# Side-chain swaps in a minibinder against an Enterococcus YozE SAM-like domain protein

The binder covered a largely helical surface of the YozE SAM-like domain-containing protein from Enterococcus, running from a hydrophobic patch edged with charged residues to the acidic C-terminal tail.

Target sequence: MQFKEFQEWLETNSTSKEVFLSKWSESQAEKNKKRQPKKRWDEKKVLRSGTEEWKRAVTGAYEKIKAQKGVPKFNGYQIWTDFIDEIGFVEMFDDSINELEFE

Starting binder, 79 residues: RVTRAVNLLVLAAFFLILYYAHLRRKGASEGAKERVRRLMRRALEEFKRLGREARRQGLGRVARSAERMARRVERALRQ

Structure prediction before any mutation:
């Protein structure tokens, strides 16, 4: 699979993006209490930064699966989704996102 | 810095645990399993180091995450 295809697939087959962004937003709300009023992050900046961090987490997952299966010229979707199912990747990825703590 | 390092290691360690379980189910060679165990032991050592650093910085939630993950990796290595 290509990266954008994988990201879309993961976001469809997992609710962990919502969990990730919720944890990020909660962390930024706590940091805002310590920031001077003029330096506080508004809702748009919180979402933008969280979306960037989410993409980095997805990139890490993508590179790990790519290291095992490559980017096949043919049947890449089936090859990747069969491997993902075989190893139980989605449940483990969800658990890993649930474990994250933001400063 | 320490928070980002812990979180990246959490994601990597979950994959290592998963892949190790996969190799065991497939009856992979002892060499293949040992290579993954070596990476898991490195992750374990790194979680301990990062946990100490997080505590030095007063980041209790991050430190506890590193400590939980160290225990999870350790349990997986016993399998």
């Amino acid at each position: 699979m290509q990266f954008k295809e994988f990201q879309e697939w993961l976001e469809t087959n997992s609710t962990s993006k919502e969990v990730f962004l919720s944890k990020w937003s909660e962390s930024q709300a706590e940091k805002n209490k310590k920031r001077q009023p003029k330096k506080r992050w508004d809702e748009k900046k919180v979402l933008r930064s969280g979306t960037e961090e989410w993409k980095r987490a997805v990139t890490g997952a993508y590179e790990k699966i790519k290291a095992q299966k490559g980017v096949p010229k043919f049947n890449g979707y089936q090859i990747w989704t069969d491997f993902i199912d075989e190893i139980g990747f989605v449940e483990m990825f969800d658990d890993s996102i649930n474990e994250l703590e933001f400063e | 810095r320490v928070t980002r390092a812990v979180n990246l290691l959490v994601l990597a360690a979950f994959f290592l645990i998963l892949y190790y379980a996969h190799l065991r189910r497939k009856g992979a060679s002892e060499g293949a399993k040992e290579r993954v165990r070596r990476l898991m032991r490195r992750a374990l050592e790194e979680f301990k180091r990062l946990g100490r650093e997080a505590r030095r910085q007063g980041l209790g939630r991050v430190a506890r995450s590193a400590e939980r993950m160290a225990r999870r990796v350790e349990r997986a290595l016993r399998q």

The binder's first helix lay across the target's I87, F89, M92 and L100, while its third helix met the target's E99 and E101. All structures and effects here came from computation, with nothing measured in the lab. Each candidate was built on the best design so far and compared with it, and swaps always name binder residues.

## 1. F14R

F14, in the first helix, rested against the target's M92, D95, S96 and E99. Swapping it for arginine was predicted to weaken binding. R14 formed a salt bridge with E99 and kept the other partners, but binder V10 lost touch with the target's E99 and L100. The charge pair probably did not repay the disturbed packing here.

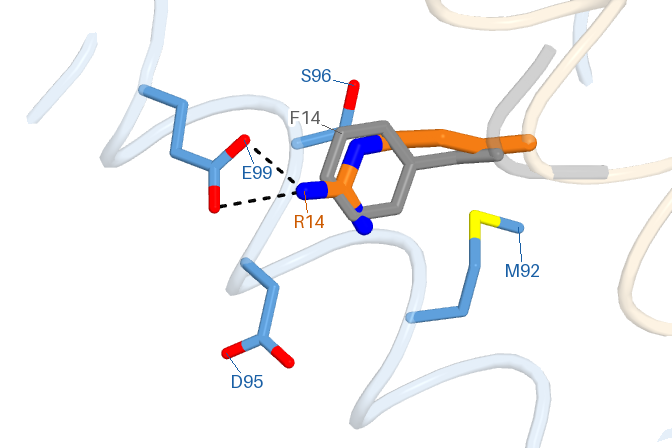
F14R beside target M92, D95, S96 and E99, with the old side chain gray, the new one orange and target residues blue. Throughout, dashed lines are the polar contacts of just the one model drawn; only those that persist from model to model count as bonds in the text.

## 2. R1S and T3S

R1, at the binder's N-terminus, only grazed target E103, while T3 in the first helix touched target F102 and hydrogen-bonded to E103. The double swap gave a far better predicted binder and was carried forward. S1 made no lasting contact, and S3 bonded to the target backbone at E101 and E103. Those bonds may have helped, but neither swap was tested alone.

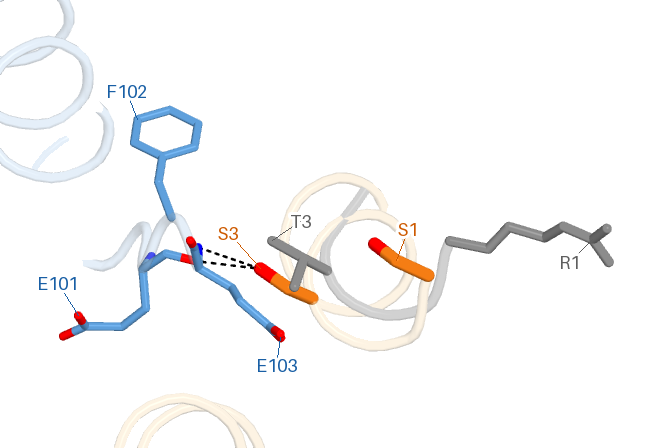
R1S and T3S with target E101, F102 and E103.

## 3. F14R and L18A

F14 covered the target's M92, D95, S96 and E99, and L18, one turn along, covered I87, G88, F89 and M92. Replacing both was predicted to weaken binding greatly. R14 bonded to target S96 and E99, while A18 hardly reached I87. Losing two neighboring hydrophobic side chains plausibly left the patch poorly covered.

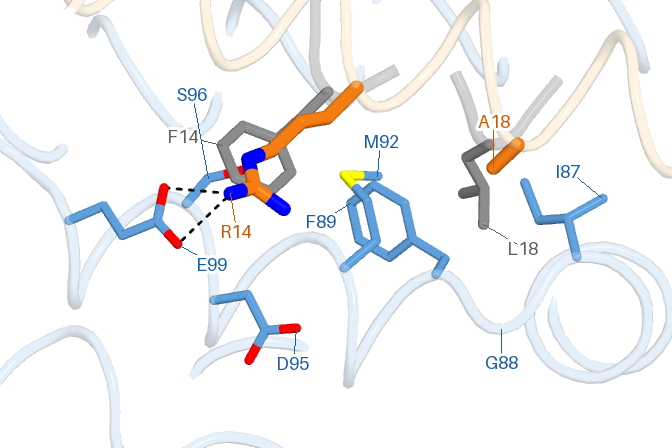
F14R and L18A with target residues including I87, F89, M92 and E99.

## 4. F15H and L18E

In the first helix, F15 leaned on target K64 and F89, and L18 on I87, G88, F89 and M92. This candidate was a much poorer predicted binder. H15 retained only K64, and E18 only M92. Polar groups probably suited this greasy surface badly, especially a carboxylate, which is costly to remove from water.

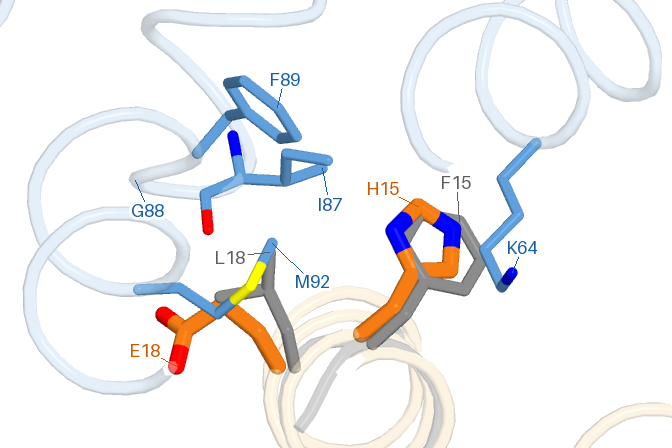
F15H and L18E with target K64, I87, G88, F89 and M92.

## 5. N7S and S65D

N7, in the first helix, touched target L100 and hydrogen-bonded to the E101 backbone. S65, in the third, hydrogen-bonded to target E99. Together the swaps were predicted to weaken binding severely. The complex could not be modelled reliably, so contacts offered no explanation. Serine may have been too short, or aspartate repelled by the acidic tail.

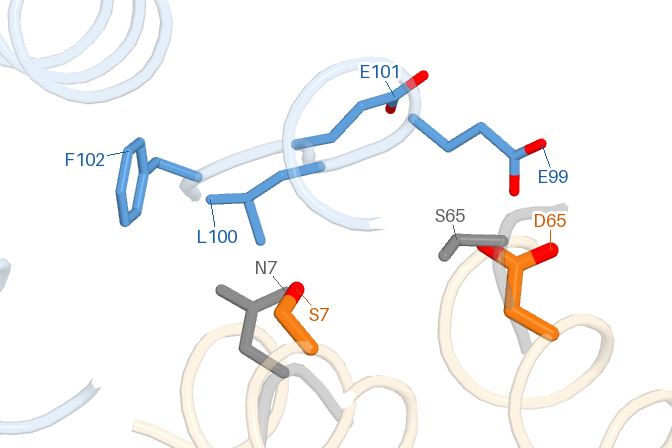
N7S and S65D near target E99, L100, E101 and F102.

## 6. N7R and M69Y

N7 held the target's tail at L100 and E101, and M69 in the third helix lay against target E99. With these larger side chains, the design was a far poorer predicted binder. No dependable binding arrangement emerged. Crowding was one possibility, though neither swap could be blamed individually.

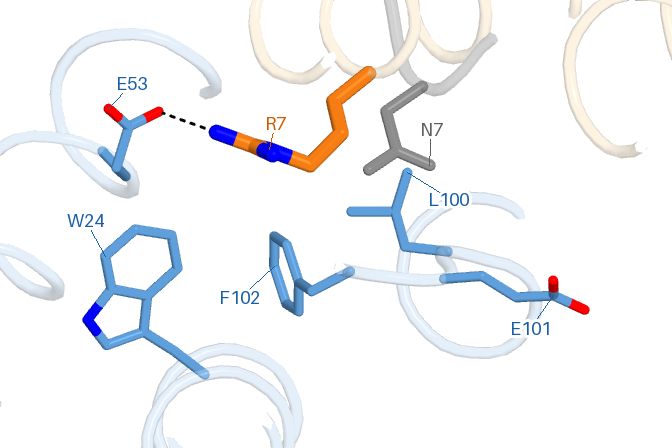
N7R with target W24, E53, L100, E101 and F102.

## 7. F14R

The F14 ring, lying over target M92, D95, S96 and E99, was again replaced alone, now in the design carrying S1 and S3. The swap was predicted to weaken binding sharply. R14 paired with target E99 but left D95, and binder S3 lost both backbone bonds to the tail. The disturbance apparently spread along the helix.

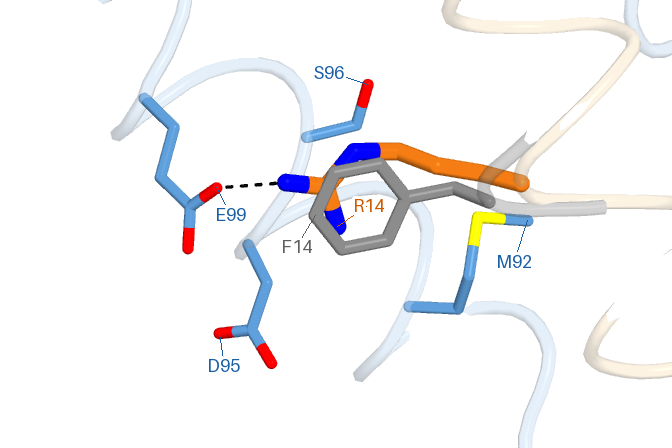
F14R among target M92, D95, S96 and E99.

## 8. L11A

L11, midway along the first helix, nestled among target A57, S96 and L100. Alanine there made a much poorer predicted binder. A11 had no stable contact, binder V10 lost target L100, and binder R61 lost its salt bridge to E101. Leucine's bulk likely seated the helix and supported the surrounding contacts.

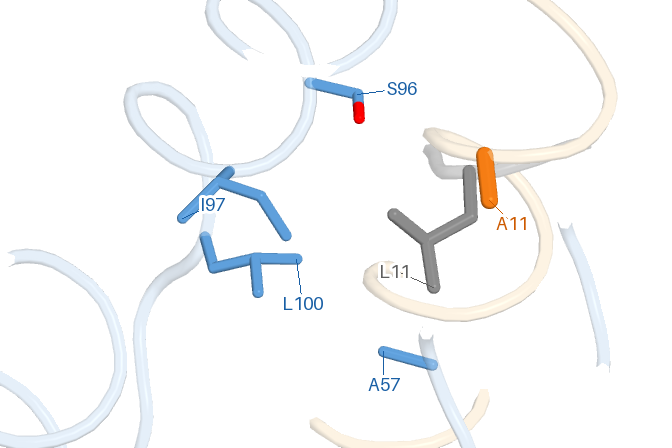
L11A with target A57, S96, I97 and L100.

## 9. L16D

L16, also in the first helix, had no consistent partner on the target. Aspartate was predicted to strengthen binding, and the swap was kept. D16 formed a salt bridge with target K64. Binder F15 gained target I87 and M92, and binder Y19 gained F83, although binder L18 lost G88 and F89. An idle position had probably become useful by complementing a nearby charge.

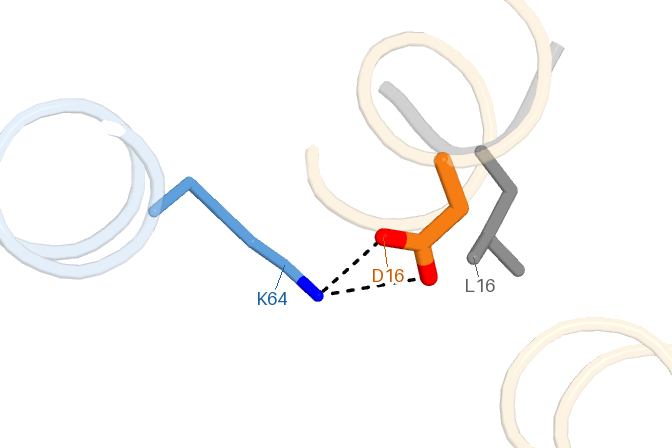
L16D beside target K64.

## 10. R68D

R68, in the third helix, formed a salt bridge with target E99. Reversing its charge left predicted binding about the same, and the swap was not kept. D68 made no regular contact, while packing elsewhere was both gained and lost. That salt bridge seemed dispensable.

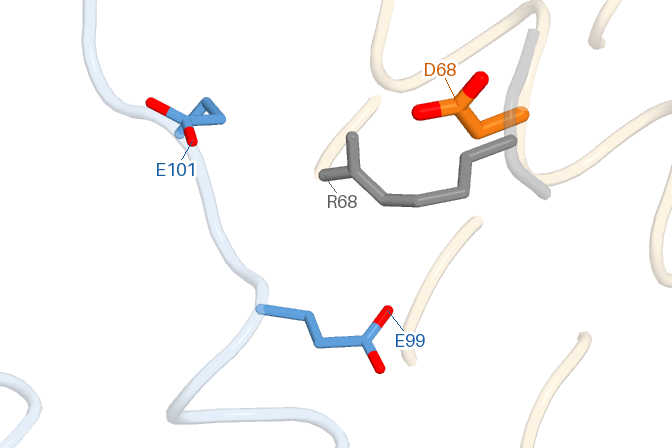
R68D with target E99 and E101.

## 11. S3T and M69N

S3 bonded to the target backbone at E101 and E103, and M69 touched target E99. The result was a better predicted binder and became the best design so far. The restored T3 kept the E103 bond and touched F102. N69 hydrogen-bonded to E99, which also gained a salt bridge from binder R72. More polar surroundings plausibly suited that glutamate, though the two swaps' contributions were not separated.

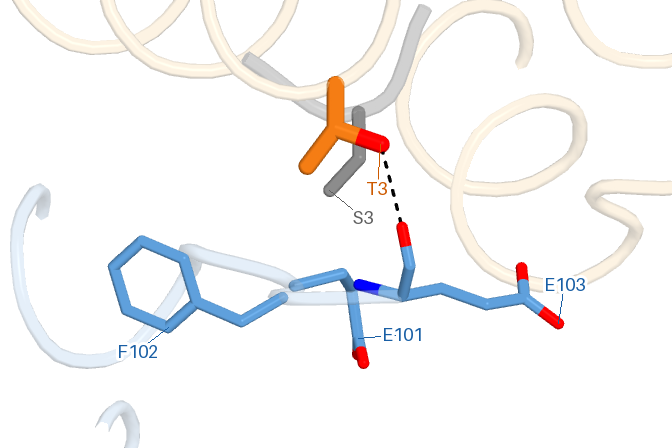
S3T alongside target E101, F102 and E103.

## 12. F14R and R61E

F14 still covered target M92, D95, S96 and E99, while R61 in the third helix paired with target E101 and contacted E103. Predicted binding hardly changed, and neither swap was retained. R14 touched M92 and paired with E99, and E61 sat near the like-charged E101. New packing by binder L11 and F15 may have compensated, but the contacts did not clearly explain why R14 was tolerated this time.

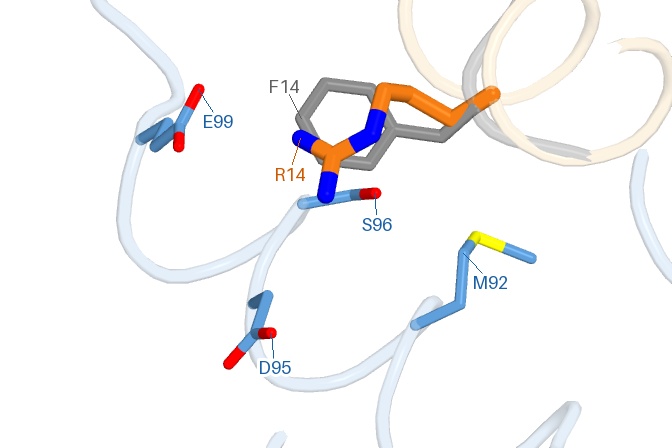
F14R shown with target M92, D95, S96 and E99.

## 13. T3V and F15Y

T3 touched target F102 and bonded to the E103 backbone, while F15 contacted target K64, I87, F89 and M92. This candidate was a comparable predicted binder and was set aside. V3 kept F102 without the hydrogen bond, and Y15 kept all the ring's partners. Preserving shape was apparently enough.

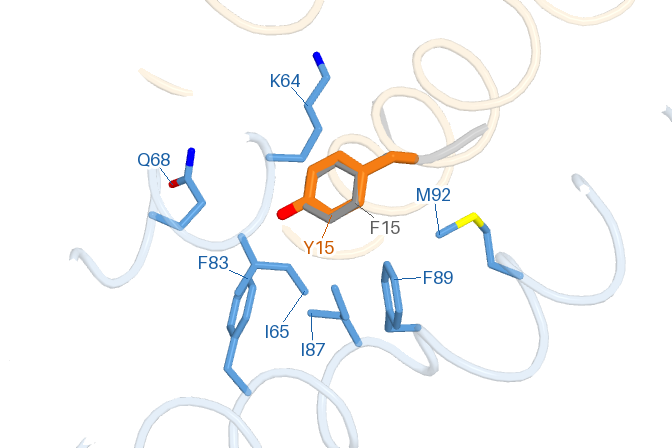
F15Y with target residues including K64, I87, F89 and M92.

## 14. V10I and L59N

V10 in the first helix lay against target E99 and L100, and L59, in a binder loop, against E103. The swaps were predicted to leave binding essentially unchanged and were dropped. I10 kept the same partners, and N59 added a hydrogen bond to E103. Such a bond may gain little where water competes for it.

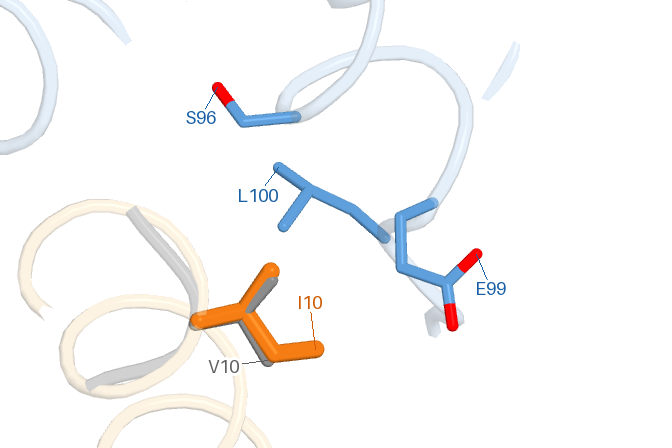
V10I near target S96, E99 and L100.

## 15. F15D and R68H

F15 sat among target K64, I87, F89 and M92, and R68 paired with target E99. Changing both produced a far poorer predicted binder. There was no trustworthy model of the contacts. Since position 68 had tolerated aspartate, the likelier cause was a charge replacing the ring on the hydrophobic patch.

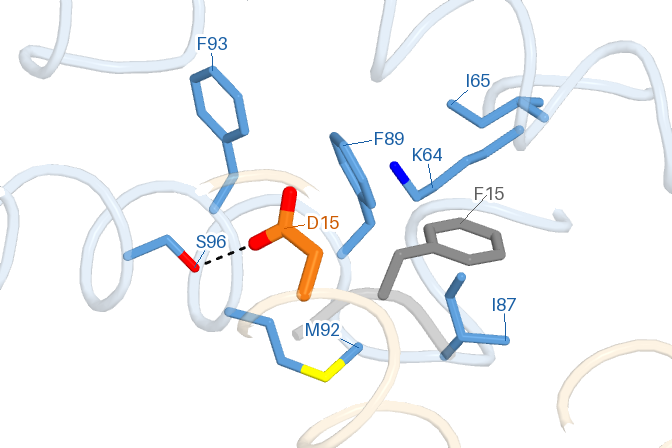
F15D with target residues including K64, I87, F89, M92 and F93.

## 16. T3S and L18A

T3 contacted target F102 and E103, and L18 by now touched only target I87 and M92. Predicted binding stayed about level, so the swaps were not adopted. S3 kept the E103 backbone bond, A18 still reached M92, and binder F15 gained target I65 and F83. The ring's wider coverage may have made leucine less necessary.

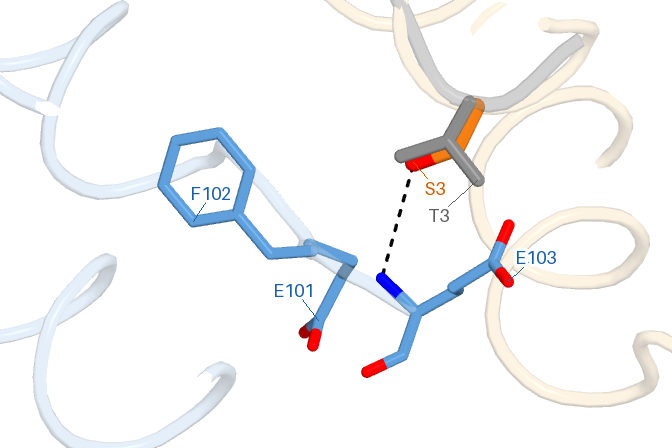
T3S beside target E101, F102 and E103.

## What this target wants from a binder

Candidate 11 was the best overall, a far better predicted binder than the start. It carried R1S, L16D and M69N, with position 3 back at threonine.

Final sequence: SVTRAVNLLVLAAFFDILYYAHLRRKGASEGAKERVRRLMRRALEEFKRLGREARRQGLGRVARSAERNARRVERALRQ

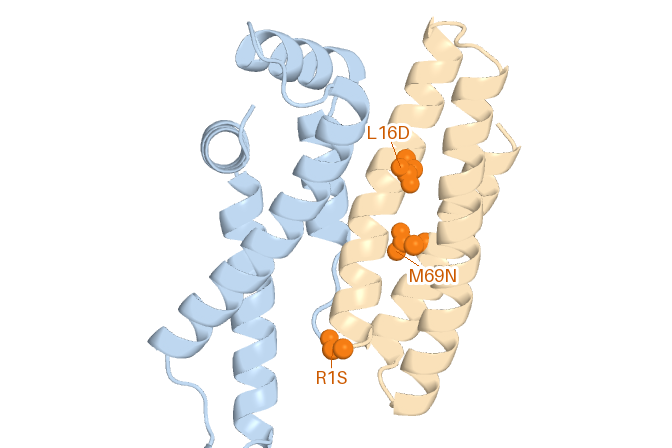
The final complex, with the target pale blue, the binder pale orange and side chains that differ from the start as orange spheres.

The predictions favored a hydrophobic face on the binder's first helix, with leucine at 11 and aromatic rings at 14 and 15. L11 and F14 had direct support from single swaps, although arginine at 14 was tolerated in one later pairing. Evidence at 15 came only from double swaps, in which tyrosine was accepted. Position 18 could shrink to alanine in a late design that kept both rings.

Around that face, the predictions favored aspartate at 16 opposite target K64, a small side chain at 3, and asparagines at 7 and 69 bonding to the target's E101 backbone and E99. Only the aspartate was tested in isolation. The salt bridges from binder R61 and R68 appeared less important.

The changes to avoid, by these predictions, were trimming L11, swapping F14 alone for arginine, and putting acidic residues on the hydrophobic patch at 15 or 18. Both candidates that replaced N7 also fared badly, including one that placed an acid at binder position 65 beside the acidic tail.